# Reading a binding site through its only tryptophan

What stands out on this target? It has a single tryptophan, which sits on a strand beside a helix rich in charged residues. The target is a CinA-domain protein from Alistipes putredinis, possibly just one domain of it. The binder is an antibody Fv, a VH paired with a VL.

Target sequence: MVAYSNESKSNLLGVDPETIACRGAVSEEVARQMAEGARRTAGADYAVATTGIAGPAGGTEQKPVGTVWMAVAGPHRTVTLLKQCGTDRGQIIDRASAFALALLRDEIERDAAGE

Starting design: VH: QVQLQQSGADLVRPGASVKLSCTASGFIDTYYQMHWVKQRPEQGLEWIGRIYADDGRTKYAPKFQDKATLTADTSSNTAYLQLSSLTSEDTAVYYCGRSFLMDSWGQGTTLTVSS VL: DIVMTQSQKLMSTSVGDRVSITCKASQILLNFLAWYQQKPGQSPKPLIYLGKYRDTGVPDRFTGSGSGTDFTLTINNVQSDDLADYFCLQHYSSVFTFGAGTKLELK

Predicted starting complex, target first:
Amino acid sequence: MVAYSNESKSNLLGVDPETIACRGAVSEEVARQMAEGARRTAGADYAVATTGIAGPAGGTEQKPVGTVWMAVAGPHRTVTLLKQCGTDRGQIIDRASAFALALLRDEIERDAAGE
Amino acid sequence: QVQLQQSGADLVRPGASVKLSCTASGFIDTYYQMHWVKQRPEQGLEWIGRIYADDGRTKYAPKFQDKATLTADTSSNTAYLQLSSLTSEDTAVYYCGRSFLMDSWGQGTTLTVSS
Amino acid sequence: DIVMTQSQKLMSTSVGDRVSITCKASQILLNFLAWYQQKPGQSPKPLIYLGKYRDTGVPDRFTGSGSGTDFTLTINNVQSDDLADYFCLQHYSSVFTFGAGTKLELK
Repeated sequence: MVAYSNESKSNLLGVDPETIACRGAVSEEVARQMAEGARRTAGADYAVATTGIAGPAGGTEQKPVGTVWMAVAGPHRTVTLLKQCGTDRGQIIDRASAFALALLRDEIERDAAGE
Repeated sequence: QVQLQQSGADLVRPGASVKLSCTASGFIDTYYQMHWVKQRPEQGLEWIGRIYADDGRTKYAPKFQDKATLTADTSSNTAYLQLSSLTSEDTAVYYCGRSFLMDSWGQGTTLTVSS
Repeated sequence: DIVMTQSQKLMSTSVGDRVSITCKASQILLNFLAWYQQKPGQSPKPLIYLGKYRDTGVPDRFTGSGSGTDFTLTINNVQSDDLADYFCLQHYSSVFTFGAGTKLELK
């Protein structure tokens, strides 16, 4: 599921528009809500979401190009991870996907170990 | 980014126990997983184990199962490594590392076990 | 436990050379392998994640390659600042293991 716009995040995934307004679309809480919304909408056991600044524009000093928040929503909890994924748009997208899938694997294995 | 500050060097007697600390600061995500690594002088790195700070779940390398105890305090963003029944083989530098990526490392704590 | 073998303990090189440091796993890791650099008296620093992705600030002359059981860290145009110990780490298993390390030194 791909939700690039703030409106799509709210409409498709149930992200609170006030959270977007207060924290920005590239934030821990938006990533958390995106993953939880995706899990709910898909009826899945797990969902992963990323929200980040792939560039070439859109970065700030506090959130430069390459800033990516990731989240994994599982049956017991939602976890988040922040990574700087580089400066080139194609590489940022590729790295963000790879790190997010690795986070998903780690959370599934954590849940499996706890039975 | 996340910064990890470890407790200072320690000199202890054989048979004693010691508790080393690692405090995270900066931009902290909820995927707070802390790893511990041992390095004896002029030797390689040995993975001790890891802890998920929010639920306390641990995993240890087999050789450290009866030597090490990992704990965490989320209110202070601090992880702890307790080593028991110390021998000269426990003389080493101990590092903490963040997440399954170990993308941030503490500065290390030198532990000397001397009779 | 997964055994990680770095067959070269010591490699001598010159500034400007291309060097390849290898790491072989006792079983398939997919891409769950990382590379770390350690200089004397310092903690390890991350270089490469998931077999090929450079950490922030790592120069382009560092390249990670391989998958499965055979992984390579390539340093092109070696600089004096690159003289260090290099360790691979597998995190495919719930029990992580490091390679024994490769020291890169100047001829």

How are residues numbered? Sequentially along each chain as shown, not by an antibody scheme.

Where does the starting design sit? VH Phe27 and Asp29 lie against that tryptophan, Trp69 of the target, while VH Thr30 and Tyr31 run along the strand at Thr80. VH Asp54, Asp55 and Asp103 face target Arg77, Arg110 and Lys83. VL covers the helix around Ala98, Phe99, Ala102 and Arg105.

How are designs judged? Structures and binding effects alike are a computer model's estimates of the interface, and nothing here has been measured at the bench.

## The VL side, over the target's helix

Does VH L101F + VL Y53D strengthen the binding of the binder to the target?

No, predicted binding gets much weaker, and the starting design stays the running best. In CDR-L2, VL Tyr53 hydrogen-bonds to target Asp94 and packs against Asp94, Arg95 and Ala98. Asp53 keeps only Arg95, now through a salt bridge. In CDR-H3, VH Leu101 trades its contact with Lys83 for Leu81, Phe99 and Ala102 as phenylalanine. The likely trouble is the loss of tyrosine's broad ring, though this design cannot separate the two mutations.

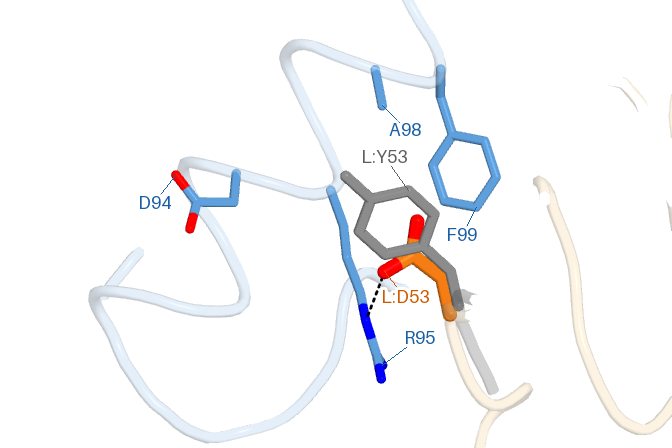
VL Y53D in close-up, with the old side chain in gray, the new one in orange and target residues Asp94, Arg95, Ala98 and Phe99 in blue. Dashes in these pictures mark polar contacts in a single prediction; only those that persist from model to model count as bonds in the text.

How does VL D55Y + Y92N rate: helps, hurts, or neutral?

It hurts, by prediction, and the running best is unchanged. VL Asp55, in CDR-L2, is only marginally near target Lys83, and Tyr55 finds no lasting contact either. In CDR-L3, Tyr92 packs on target Arg105 and also holds it with a backbone hydrogen bond. Asn92 keeps the backbone bond but loses the packing. Losing that aromatic surface may explain the drop, but the mutations are not tested apart.

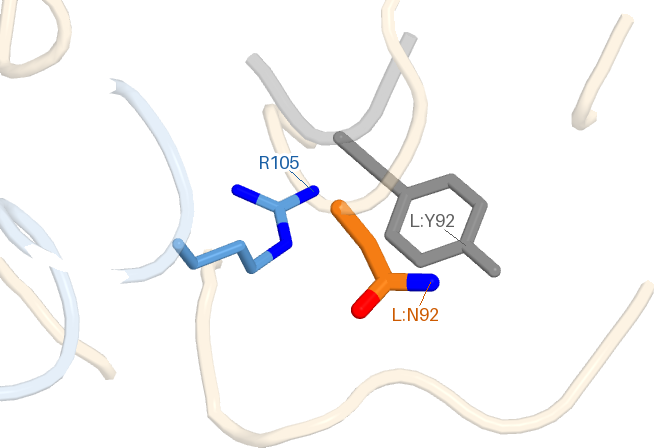
VL Y92N in close-up, with target Arg105.

Does VL Y53N, on its own, cost us anything in binding to the target?

Yes, some binding is predicted to be lost, and the mutation is not kept. Asn53 still packs on target Arg95, but the hydrogen bond to Asp94 and the packing on Asp94 and Ala98 are gone. Asparagine is polar, yet it is smaller than tyrosine and has no ring, which probably leaves this patch of helix poorly covered. With no second mutation present, this loss belongs to position 53.

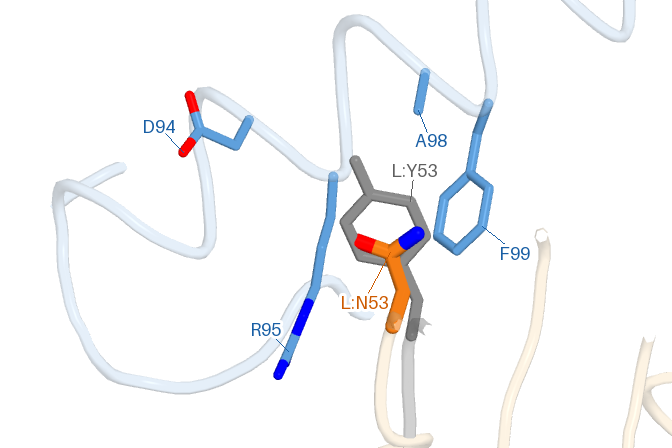
VL Y53N in close-up, with target Asp94, Arg95, Ala98 and Phe99.

What is the net effect on binding when the running best is altered to give the VH D103E + VL L50M variant?

A net loss in predicted binding, so the running best stands. Neither mutated residue shows why. VH Glu103, in CDR-H3, keeps the salt bridge to target Lys83, and VL Met50, in CDR-L2, still packs on Ala98, Phe99 and Ala102. The changes are elsewhere: VH Phe27 and Asp29 lose Trp69, Asp29 also loses Thr80, and VH Arg50 gains a salt bridge to Asp106. The contacts do not settle which mutation is responsible.

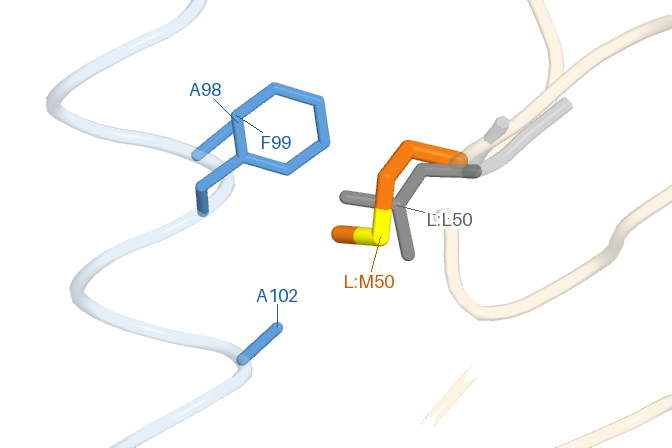
VL L50M in close-up, with target Ala98, Phe99 and Ala102.

Does VH D54E + VL R54W strengthen the binding of the binder to the target?

No, predicted binding stays about the same, and the pair is not carried forward. In CDR-H2, VH Asp54 has a salt bridge with target Arg77 that the longer Glu54 all but gives up. In CDR-L2, VL Arg54 sits near target Arg95, two positive charges together, while Trp54 packs on Gln91 instead. Losing an attraction and removing a repulsion may roughly cancel.

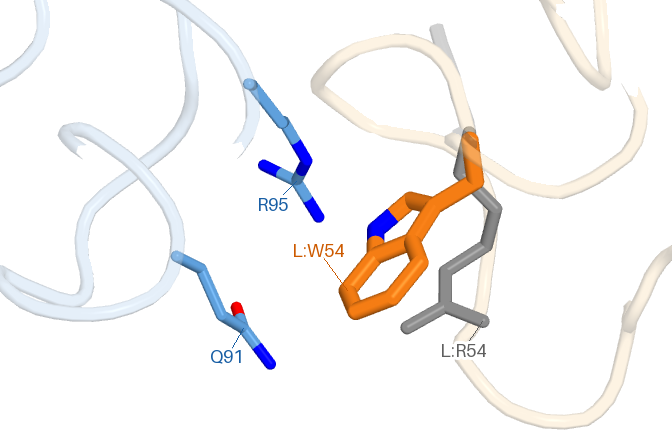
VL R54W in close-up, with target Gln91 and Arg95.

## CDR-H1, along the strand

How does VH I28P + Y31T rate: helps, hurts, or neutral?

It helps, by prediction, and this design becomes the running best. Ile28 has no lasting contact with the target, whereas Pro28 packs on Trp69 and Leu82, taking over from neighboring Phe27. Tyr31 gives up Val79, Leu103, Asp106 and its backbone pairing with Thr80; as threonine it packs on Leu81. VH Thr30 picks up the backbone pairing with Thr80. Nonpolar proline meeting Trp69 and Leu82 is a plausible source of the gain, but the two mutations arrive together.

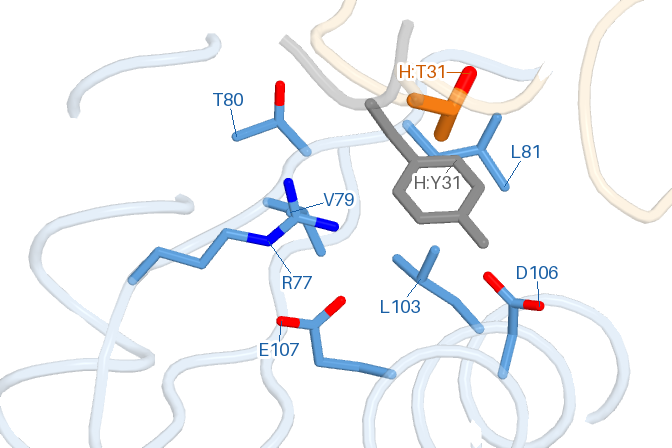
VH Y31T in close-up, with target Arg77, Val79, Thr80, Leu81, Leu103, Asp106 and Glu107.

Does VH T31Y, which restores the original residue beside Pro28, cost us anything in binding to the target?

No cost; predicted binding holds, though without a gain, so Thr31 stays. Tyr31 recovers its packing on target Val79 and Leu103, its hydrogen bond to Asp106 and its backbone pairing with Thr80, and gives up Leu81. These extra contacts seem to add little overall. Since this variant carries I28P alone, it suggests that the earlier gain comes mainly from proline.

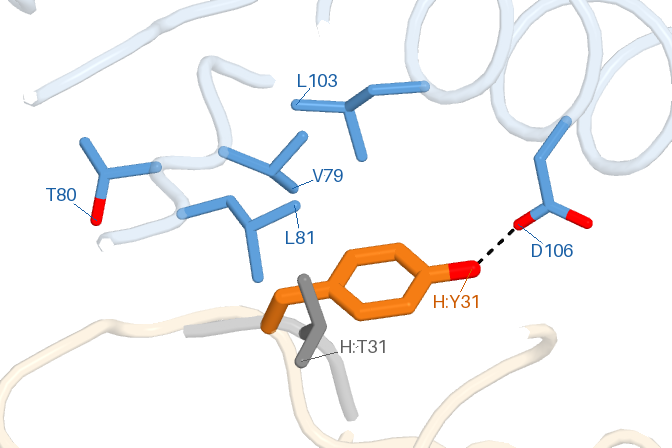
VH T31Y in close-up, with target Val79, Thr80, Leu81, Leu103 and Asp106.

## Aromatic residues and their neighbors

What is the net effect on binding when the running best is altered to give the VL F32Y variant?

No net effect is predicted, and Phe32 stays. This CDR-L1 residue packs on target Ala102 and Arg105 either way. Tyrosine keeps the ring and adds a hydroxyl, which makes no new contact with the target, so a similar result is unsurprising.

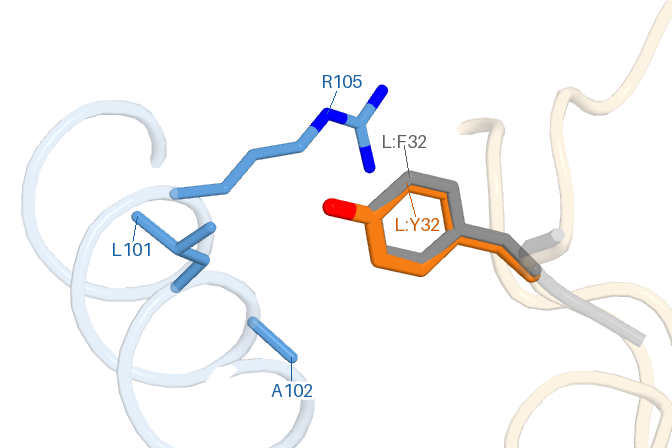
VL F32Y in close-up, with target Leu101, Ala102 and Arg105.

Does VH R50N + VL Y49W strengthen the binding of the binder to the target?

No, binding is predicted to get weaker, and neither mutation is kept. VH residue 50, in CDR-H2, has no lasting target contact as arginine or asparagine. VL residue 49, in the framework, packs on target Phe99 as tyrosine or tryptophan. Farther off, VH Thr30 loses its backbone pairing with Thr80 but gains a hydrogen bond to Glu28, and VH Arg57 loses Gly114. These shifts do not clearly explain the loss or assign it to one mutation.

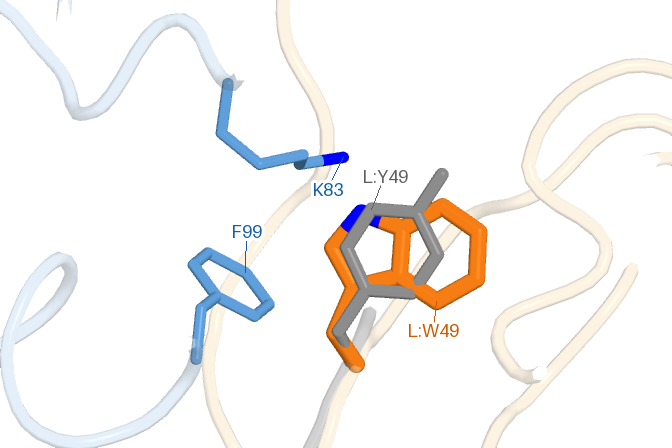
VL Y49W in close-up, with target Lys83 and Phe99.

How does VH D29Y + VL Y53N rate: helps, hurts, or neutral?

It hurts badly, by prediction, and the running best remains. VH Asp29, in CDR-H1, packs on target Trp69, Thr80 and Leu81, and its side chain hydrogen-bonds to the backbone of Leu82. VL Tyr53 has its familiar contacts with Asp94, Arg95 and Ala98. For the variant, the model gives no placement reliable enough to read new contacts from. Y53N alone already looks harmful in the starting design, and replacing Asp29 may add to the damage, but that share is not isolated.

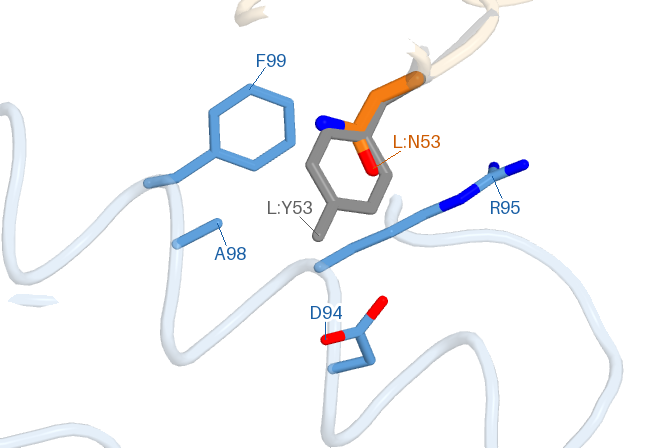
VL Y53N in close-up, with the variant laid onto the earlier design's pose and target Asp94, Arg95, Ala98 and Phe99 shown.

Does VH T30S + VL F32Y cost us anything in binding to the target?

No cost; predicted binding holds about level, and the running best is retained. VH Ser30 keeps its side-chain and backbone hydrogen bonds to target Thr80, losing only the mutual backbone pairing, while VH Thr31 gains a side-chain bond to Thr80's backbone. VL Tyr32 packs on Ala102 and Arg105 as phenylalanine does. Serine retains threonine's hydroxyl, which probably makes the swap easy to tolerate.

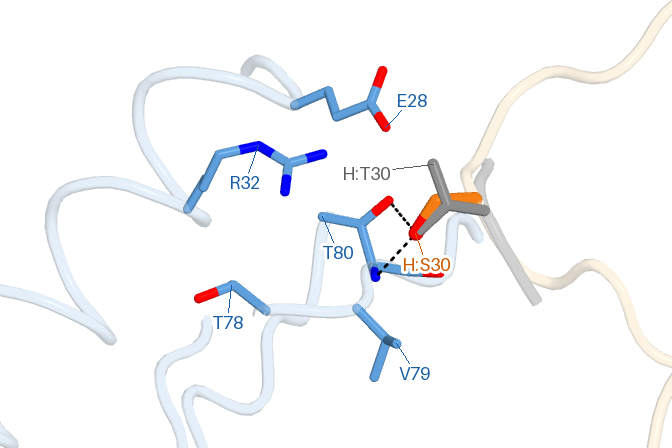
VH T30S in close-up, with target Glu28, Arg32, Thr78, Val79 and Thr80.

## The rims: CDR-L2 and CDR-H2

What is the net effect on binding when the running best is altered to give the VL T56I variant?

No net effect is predicted, and Thr56 stays. Threonine, in CDR-L2, only grazes target Gln84, while isoleucine packs on it. A nonpolar side chain against a polar glutamine may simply offer little reward.

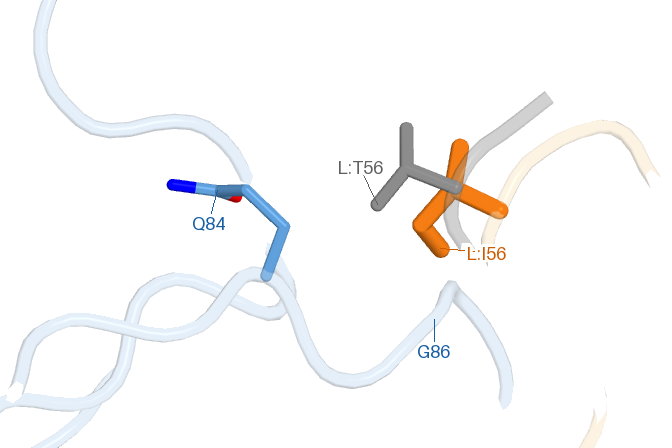
VL T56I in close-up, with target Gln84 and Gly86.

Does VH R57Q strengthen the binding of the binder to the target?

Yes, it is predicted to strengthen binding, and it joins I28P and Y31T in the new running best. In CDR-H2, Arg57 hydrogen-bonds to the backbone of target Arg110, packs on Arg110 and Gly114, and forms a salt bridge with Asp111. It also places its positive charge near that of Arg110. Gln57 keeps only the hydrogen bond, while VH Asp55 gains a salt bridge to Arg77. Relief of the repulsion between the two arginines is a reasonable explanation, since glutamine is neutral.

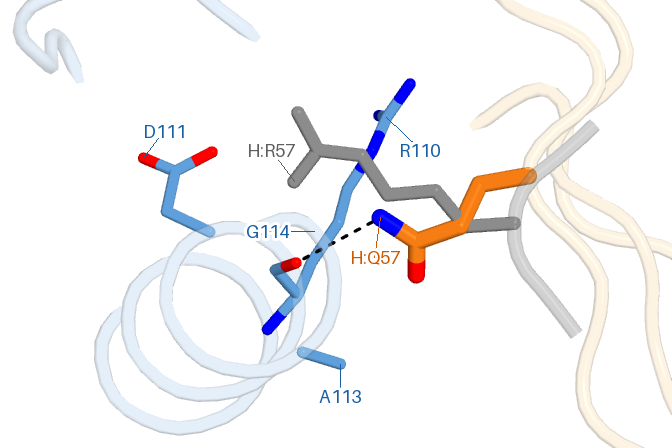
VH R57Q in close-up, with target Arg110, Asp111, Ala113 and Gly114.

## CDR-L1, facing Ala102 and Arg105

How does VL F32L + T56I rate: helps, hurts, or neutral?

Neutral, by prediction, so the running best is unchanged. Leu32 still packs on target Arg105 but leaves Ala102, Ile56 packs on Gln84, and VH Asp55 loses its salt bridge to Arg77. Leucine is nonpolar like phenylalanine, which may be enough here, although a paired design cannot prove it.

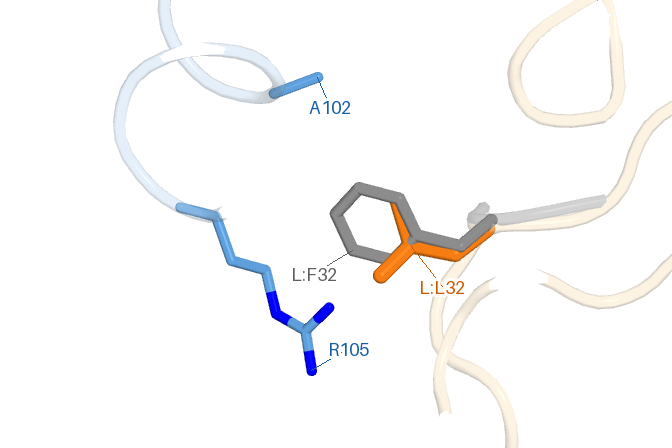
VL F32L in close-up, with target Ala102 and Arg105.

Does VL F32Y, now alongside VH Gln57, cost us anything in binding to the target?

No cost; predicted binding holds, and Phe32 is kept. Tyrosine again packs on target Ala102 and Arg105, just as phenylalanine does. The added hydroxyl seems to matter no more here than it did before R57Q.

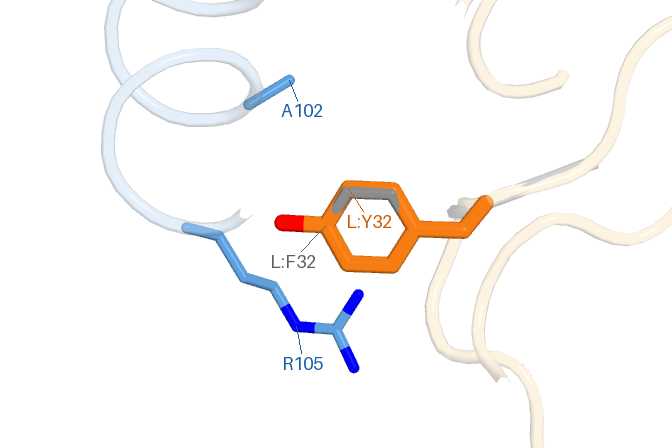
VL F32Y in close-up, with target Ala102 and Arg105.

## What this target wants from a binder

Which design ends up best? The starting design with VH I28P, Y31T and R57Q, which is predicted to bind far better than the start.

Final design: VH: QVQLQQSGADLVRPGASVKLSCTASGFPDTTYQMHWVKQRPEQGLEWIGRIYADDGQTKYAPKFQDKATLTADTSSNTAYLQLSSLTSEDTAVYYCGRSFLMDSWGQGTTLTVSS VL: DIVMTQSQKLMSTSVGDRVSITCKASQILLNFLAWYQQKPGQSPKPLIYLGKYRDTGVPDRFTGSGSGTDFTLTINNVQSDDLADYFCLQHYSSVFTFGAGTKLELK

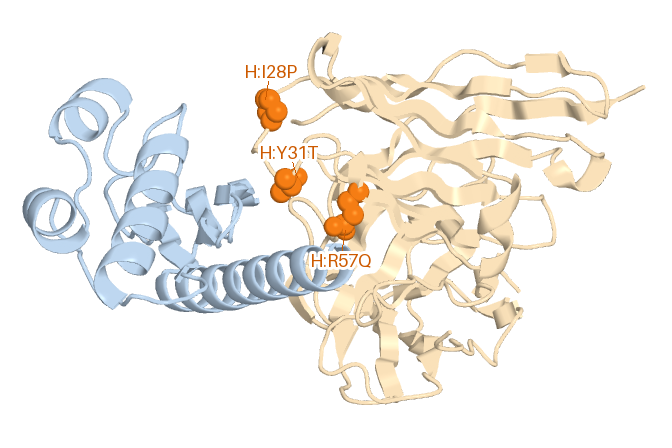
The whole final complex, with the target in pale blue, the binder in pale orange and the side chains that differ from the start as orange spheres.

What do the predictions favor on VH? Proline at 28 is favored, though the reason stays open: the final model, itself only moderately confident, no longer shows Pro28 in steady contact with Trp69. Position 31 accepts threonine or tyrosine, and position 30 appears to need a small side chain with a hydroxyl to meet Thr80. Asp29 looks worth keeping, with doubt, because its replacement was tested only alongside VL Y53N. At 57, neutral glutamine is preferred to arginine beside Arg110. Acidic Asp54 and Asp55 suit Arg77 and Arg110, and an acid at 103 suits Lys83. Phe100, packed on Ala102, Leu103 and Asp106, was never varied.

And on VL? Tyr53 is the clearest requirement: a broad aromatic ring that can also hydrogen-bond to Asp94. Position 32 needs a nonpolar or aromatic surface, not phenylalanine specifically. Tyr49, Leu50 and Tyr92 are sensible to keep, although their changes were tested only in pairs.

What should a designer avoid? Small polar or acidic replacements at VL 53, and positive charge facing Arg110. Nor should added contacts be trusted on their own: restoring VH Tyr31 or placing isoleucine at VL 56 adds contacts without a predicted gain.